User: Which surface of the target, a DUF4177 domain-containing protein from Chloroflexota, does this nanobody cover?

Target: MEQRPPTITRWEYLVMEASINYGGSKFTLNGELNNQLKNAALPAVLNQLGAVGWEMISAQPVNANITLYTFKRPTRAPLQNLQKNTDSAGQ

Starting nanobody: QVQLVESGGGLVQAGGSLRLSCTASGRTSSIYAMAWFRQAPGKEREFLATVIWDDGSTYYMDSVKGRFTISRDKGKNTVYLQMDSLKPEDTAVYYCTADLYGSGLFDYWGQGTQVTVSS

Co-folded model of the target and the binder:
Amino acid sequence: MEQRPPTITRWEYLVMEASINYGGSKFTLNGELNNQLKNAALPAVLNQLGAVGWEMISAQPVNANITLYTFKRPTRAPLQNLQKNTDSAGQ
Amino acid sequence: QVQLVESGGGLVQAGGSLRLSCTASGRTSSIYAMAWFRQAPGKEREFLATVIWDDGSTYYMDSVKGRFTISRDKGKNTVYLQMDSLKPEDTAVYYCTADLYGSGLFDYWGQGTQVTVSS
């Protein structure tokens, strides 16, 4: 009987800050404002995230206009790519 | 960094077909998914379809499901959008986008290709 290597799911995480008020909506993804999502409806944003595998873990109101959403998805990225993305100091 | 170049847009009569292509270059090993959006004049940008780069899994919005097919060729770093049964309402600029590992969502965009469907 041949042994197969175990499959370990690795996770990556996304924190979205949704700011929604009478003036529109803005979405910050992992600390960076996403201009492509400006004034997007929240369900449309969630469906786009779901379409690339993000599963919501929590939604946490911060105040009347701001909610934090946390997501996870499986990752297959090499560790060096993940390190580069976390080093995005405005670059 | 990933650069995206679309092609295949043009003028087509209603009921016709077009195939869009988008070739990625640069750090293509970091691609998690690629997707297509469109934007008609005076309208909000609309998400259409996505393909997960590793296993080829696809997801479609209801507005295009059954008419549009997204696919990819990993060897050519290319994603395609086959558009069938085109309607005048499909007239828009079509954008290719990429979502990378460790990124939030579609951060890289092509310049777009015009699709015009005449009645």

Reply: It covers a helical face bearing Gln48, Ala51 and Val52, nearby Leu37 and Trp54, and a charged stretch with Arg73 and Arg76. All three CDR loops and part of the framework take part. Numbering is sequential along each chain, not by an antibody scheme. The structures and binding outcomes are all computed rather than measured.

User: Is binding enhanced by the Phe106Leu variant?

Reply: No, it is predicted to diminish. In CDR3, Phe106 rests against the target's Val52. Leucine keeps the hydrophobicity but changes the shape; the variant cannot be placed reliably, so the cause is unclear. The starting design remains the parent.

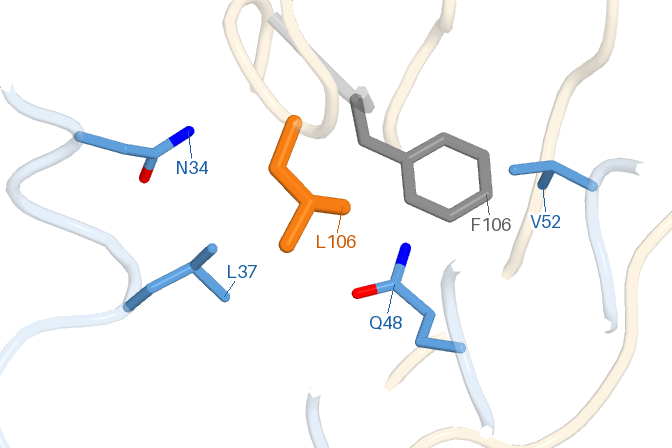
Phe106Leu, with the old side chain gray, the new one orange, and target residues including Gln48 and Val52 blue. These views use one predicted model apiece and draw its polar contacts as dashes; some don't hold up in repeat predictions, and the text doesn't count them.

User: Is Leu105Thr something I'd regret ordering?

Reply: Probably; modelled binding gets worse. Leu105 of CDR3 nestles among the target's Leu37, Gln48 and Leu49. No dependable pose emerges with threonine, which may be too short and polar for that patch.

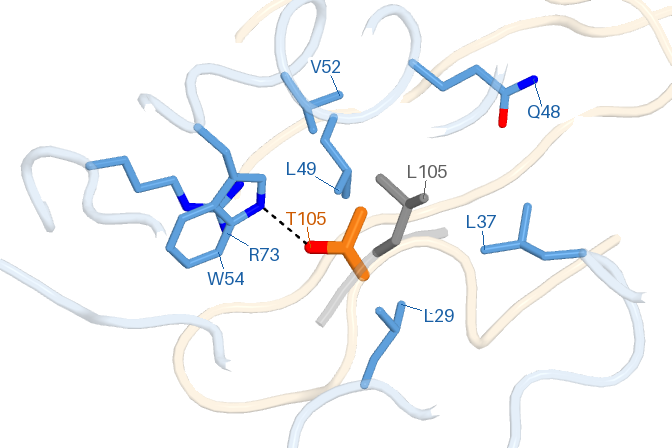
Leu105Thr near target Leu37, Gln48 and Leu49.

User: How would you characterise the impact of Tyr101Pro, Gly102Ser and Gly104Leu together on the bound state?

Reply: It is predicted to be stabilised, and this CDR3 variant becomes the parent. Leu104 keeps glycine's backbone hydrogen bond to target Trp54 and adds packing against target Leu29 and Trp54. Tyr101 lies along target residues Thr75 to Ala77, whereas Pro101 touches Arg76 and makes a backbone hydrogen bond to Arg73. Ser102 loses glycine's bond to target Glu12.

The pose shifts, so the binder's Tyr32, Asp99 and Leu100 all engage target Arg76, while Tyr32 leaves target Arg73 and Pro74, and binder Ala33 leaves target Val52. Added hydrophobic contact and a stiffer loop may both help, but no single mutation can be credited.

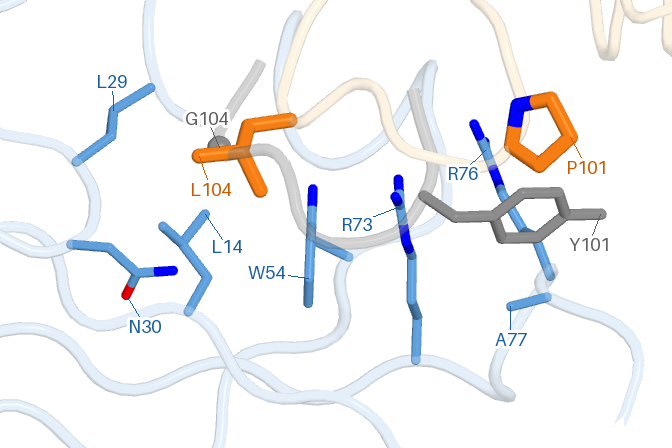
Gly104Leu and Tyr101Pro with target Leu29, Trp54, Arg73 and Arg76.

User: True or false: Leu100Tyr makes this parent a weaker binder.

Reply: True, it is predicted to be far weaker. Leu100 in CDR3 makes a backbone hydrogen bond to target Arg76, while tyrosine only grazes Arg73. The nanobody moves, and its Tyr32 and Thr50 regain earlier contacts, but its Asp99 salt bridge and the backbone bonds from Ser103 and Leu104 disappear. Those wider losses may explain the drop.

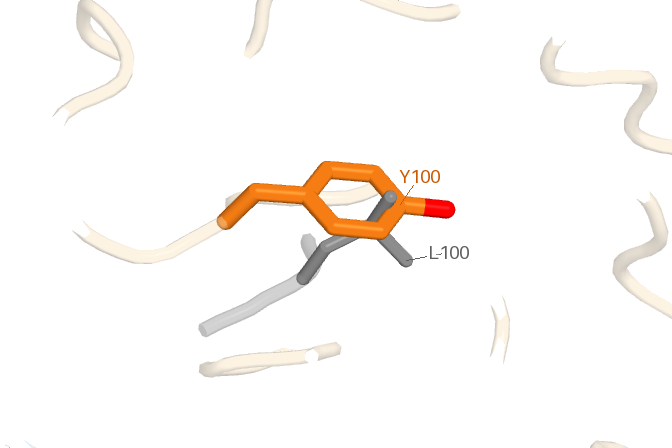
Leu100Tyr, with no target residue close enough to draw.

User: Indicate whether combining Tyr32Gln, Asp99Trp and Leu100Tyr raises, lowers or preserves binding.

Reply: It lowers predicted binding sharply. All three original residues hold target Arg76, through packing, a salt bridge and a backbone bond respectively. The variant has no trustworthy pose. Removing both a ring and a negative charge beside arginine is plausibly costly, though the effects cannot be separated.

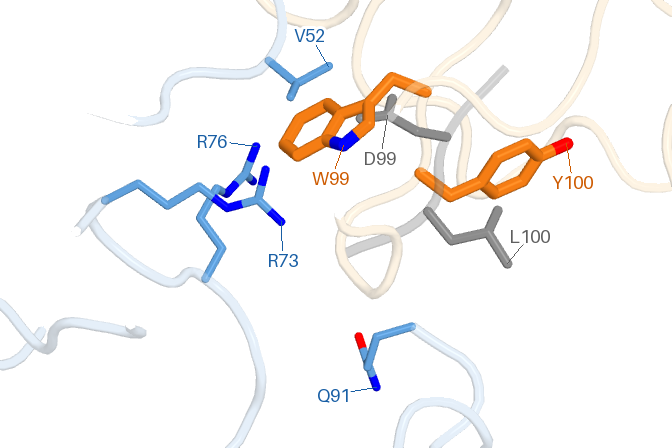
Asp99Trp and Leu100Tyr with target Val52, Arg73 and Arg76.

User: How does Phe106Pro affect the thermodynamic favourability of binding?

Reply: It goes up in the prediction, and the mutation is carried forward. In the parent, Phe106 touches target Ala51 and Val52; proline touches Gln48 and Val52. The binder's Phe37 gains contact with target Ala51, and its Asp99 with Val52, although its Trp109 loses a hydrogen bond to target Gln36. Since leucine fares worse here in the starting design, proline's backbone constraint may matter more than its smaller size.

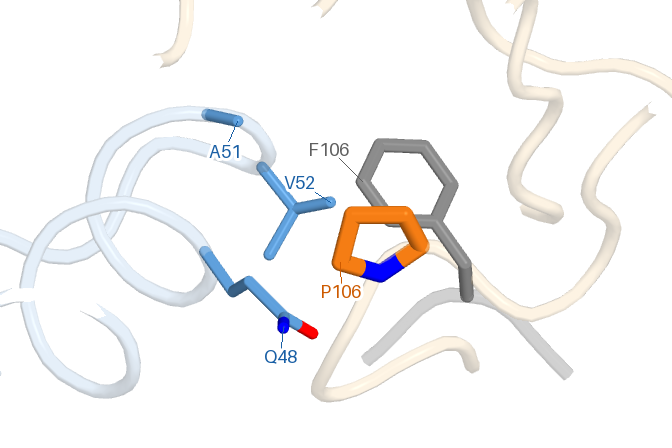
Phe106Pro beside target Gln48, Ala51 and Val52.

User: Does Leu105Tyr enhance binding over the new parent?

Reply: No, computed binding is diminished. Leucine contacts the target's Leu29, Leu37, Gln48 and Leu49. Tyrosine keeps only Leu29 and reaches toward target Asn34 and Gln36, hydrogen bonding to the latter. That bond apparently does not repay the lost hydrophobic packing.

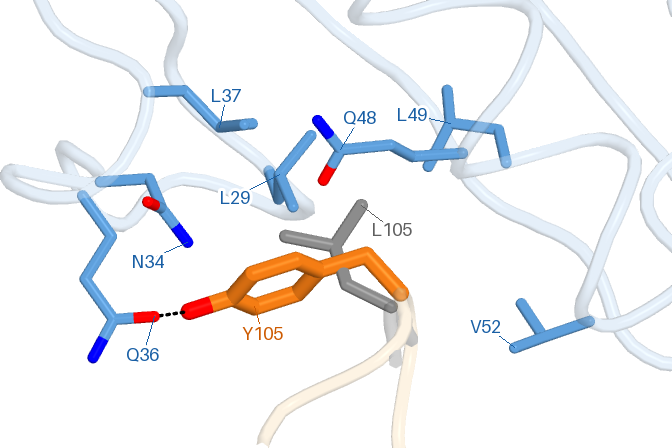
Leu105Tyr among target Leu29, Asn34, Gln36 and Leu37.

User: Would I regret ordering Tyr32Met, binding-wise?

Reply: Probably; binding is expected to worsen. Methionine at this CDR1 position still lies against target Arg76, but the binder's Leu100 loses its backbone bond to that residue. A flat aromatic ring may position the arginine better than a flexible chain does.

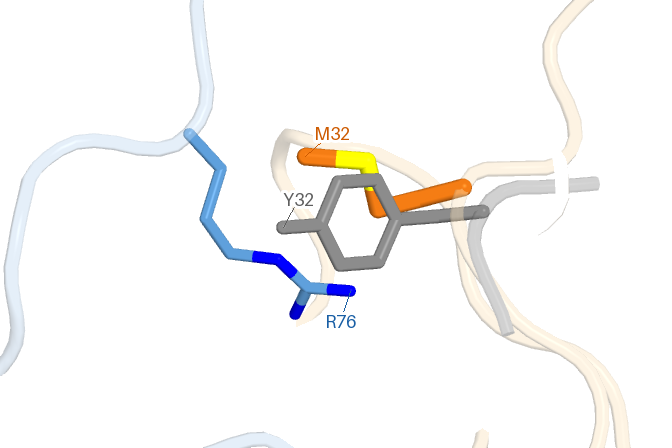
Tyr32Met beside target Arg76.

User: What does Leu105Asp do to the bound state?

Reply: The modelled bound state is greatly destabilised, and no reliable placement emerges. Aspartate would bring a charge to where leucine meets the target's Leu29, Leu37 and Leu49, which probably offer little compensation for stripping away its water.

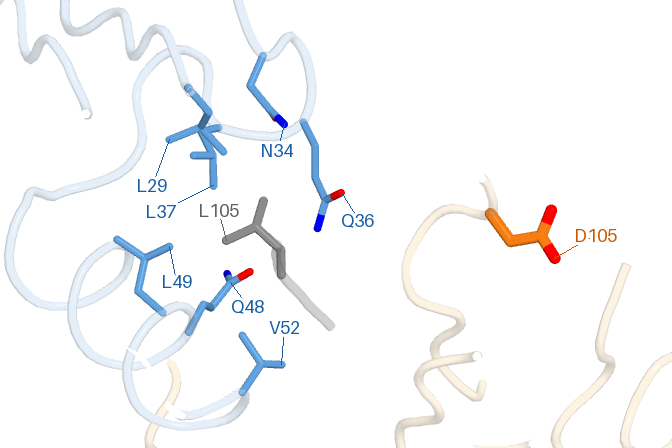
Leu105Asp laid onto the parent's pose, near target Leu29, Leu37 and Leu49.

User: True or false: Ser103Met, Leu104Val and Leu105Phe together weaken binding.

Reply: True, predicted binding is much weaker. In the parent, Ser103 makes a backbone bond to target Arg73, and the two leucines cover the patch around target Leu29. The variant's contacts are uncertain, but hydrophobicity alone seems insufficient in this stretch.

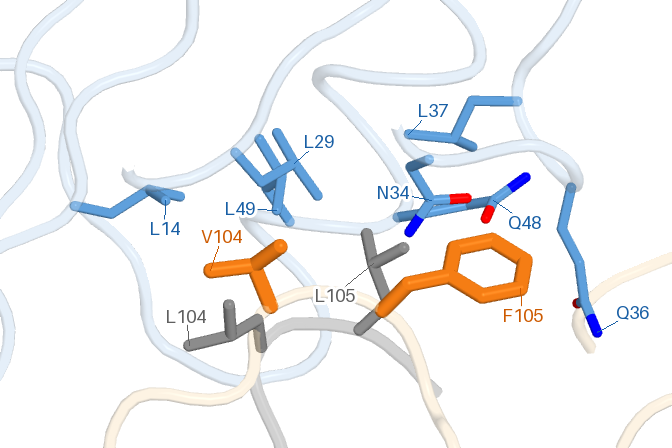
Leu105Phe and Leu104Val with target Leu14, Leu29, Leu37 and Leu49.

User: Does Leu104Trp raise, lower or preserve binding?

Reply: It lowers computed binding substantially. Tryptophan retains leucine's contact with target Leu29 and the backbone bond to Trp54, and adds packing against target Leu14, Asn30 and Trp54. The contacts do not explain the loss.

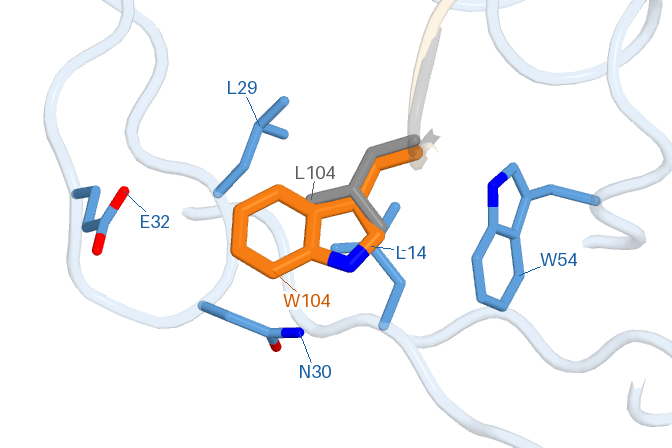
Leu104Trp among target Leu14, Leu29, Asn30 and Trp54.

User: How is the favourability of binding affected by Tyr32Ser?

Reply: It is predicted to fall steeply. Serine replaces tyrosine's packing against target Arg76 with a hydrogen bond. Taken with the methionine variant, this suggests that the broad ring matters, perhaps through attraction between its face and the arginine's positive charge.

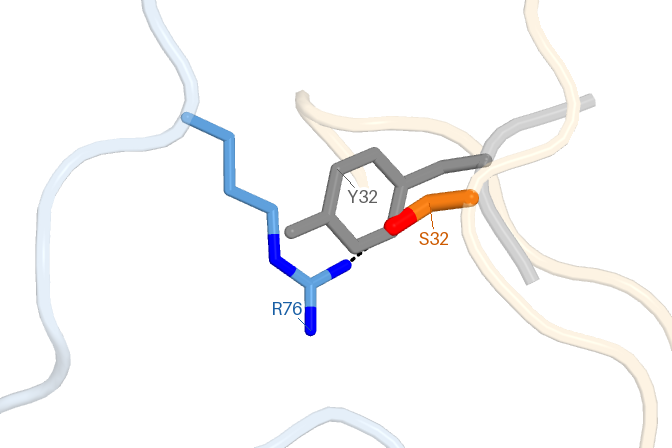
Tyr32Ser next to target Arg76.

User: Is binding enhanced by Leu100Tyr now that the parent carries Pro106?

Reply: No, it is essentially unaltered in the prediction, so the parent keeps leucine. Either residue makes the backbone bond to target Arg76, which needs no particular side chain. Pro106 may steady the loop enough to tolerate a mutation that is costly alongside Phe106.

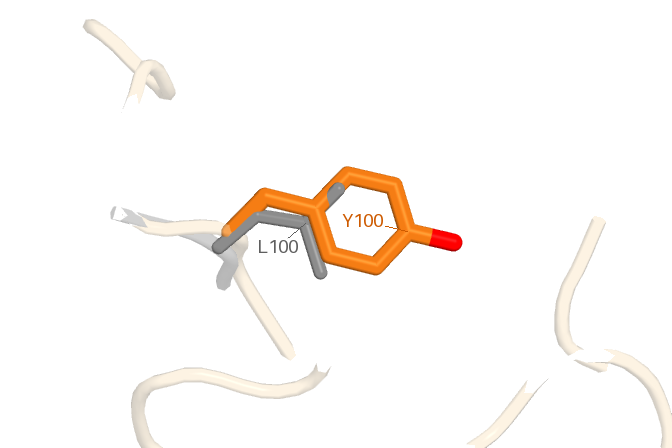
Leu100Tyr in the Pro106 parent, with no target residue within drawing range.

User: Would I regret ordering Tyr32Gln, Asp99Glu and Ser102Asp together?

Reply: Probably; predicted binding gets far worse. The parent's Tyr32 and Asp99 hold target Arg76, with Asp99 also touching target Val52, while Ser102 just brushes target Arg73. The variant has no convincing pose, so blame cannot be assigned, but extra negative charge near the arginines does not rescue this combination.

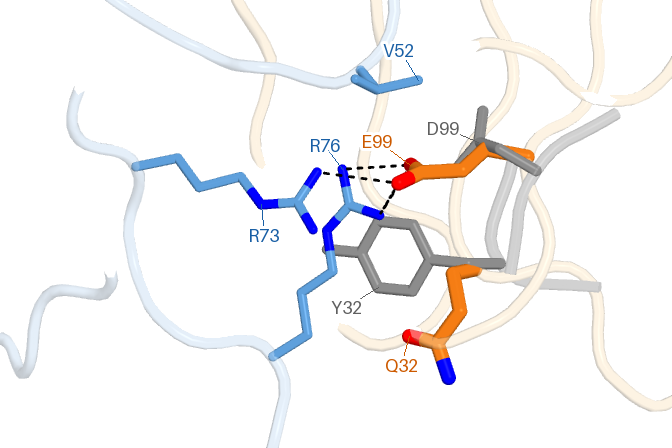
Asp99Glu and Tyr32Gln with target Val52, Arg73 and Arg76.

User: How would you characterise the bound state with Thr50Lys, Pro101Gly and Leu104Asp?

Reply: It is strongly destabilised in the model, with no dependable arrangement. In the parent, Thr50 of CDR2 hardly reaches target Ala51, Pro101 bonds through its backbone to target Arg73, and Leu104 covers target Leu29. A looser loop or a charge against that leucine could hurt, as could the long lysine.

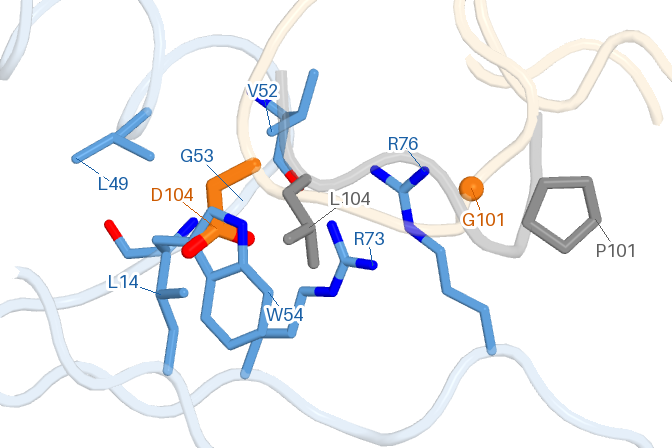
Leu104Asp and Pro101Gly laid onto the parent's pose, with target Leu14, Trp54 and Arg73.

User: True or false: Pro101Ala, Ser103Asn and Leu104Tyr make a weaker binder.

Reply: True, it is expected to be far weaker. The original residues supply backbone bonds to target Arg73 and Trp54, and where their replacements sit is unresolved. Tyrosine at 104 may share tryptophan's difficulty, but the other mutations could equally disturb the loop.

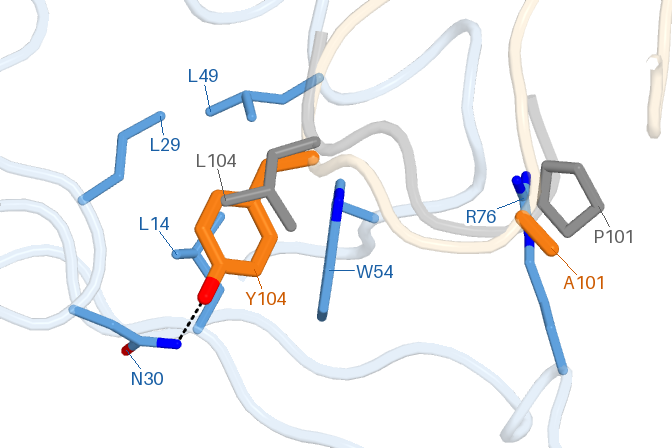
Leu104Tyr and Pro101Ala with target Leu29, Trp54 and Arg76.

User: Which design comes out best overall?

Reply: The one carrying Tyr101Pro, Gly102Ser, Gly104Leu and Phe106Pro. It is predicted to bind far better than the start, with moderate confidence in its interface.

Final sequence: QVQLVESGGGLVQAGGSLRLSCTASGRTSSIYAMAWFRQAPGKEREFLATVIWDDGSTYYMDSVKGRFTISRDKGKNTVYLQMDSLKPEDTAVYYCTADLPSSLLPDYWGQGTQVTVSS

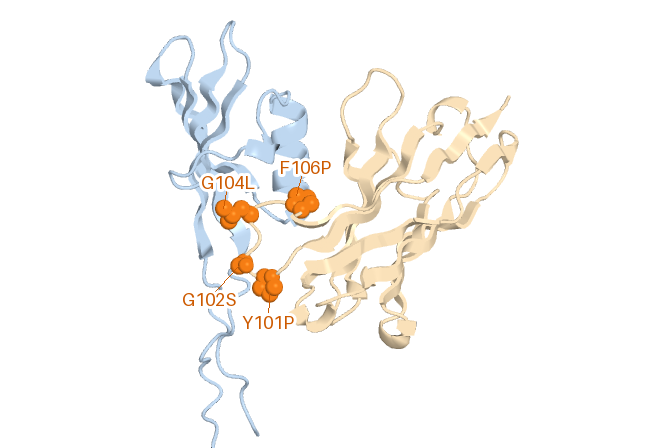
The whole final complex, with the target pale blue, the binder pale orange and side chains that differ from the start as orange spheres.

User: What does this target want from a binder?

Reply: The predictions favour leucines at binder positions 104 and 105, covering the target's Leu29, Leu37 and Leu49 between them, and proline at 106 against target Gln48 and Val52. The framework's aromatic Phe37 and Phe47 lie on the same helix. Backbone bonds run from binder Pro101 and Ser103 to target Arg73, and from Leu104 to target Trp54, so loop shape probably matters too. Around target Arg76, the favoured arrangement is the binder's Tyr32 ring, Asp99 charge and a backbone bond from position 100, where tyrosine is tolerated in the Pro106 parent.

The predictions argue against polar or charged residues at binder position 105, tryptophan at 104, and giving up the ring at 32.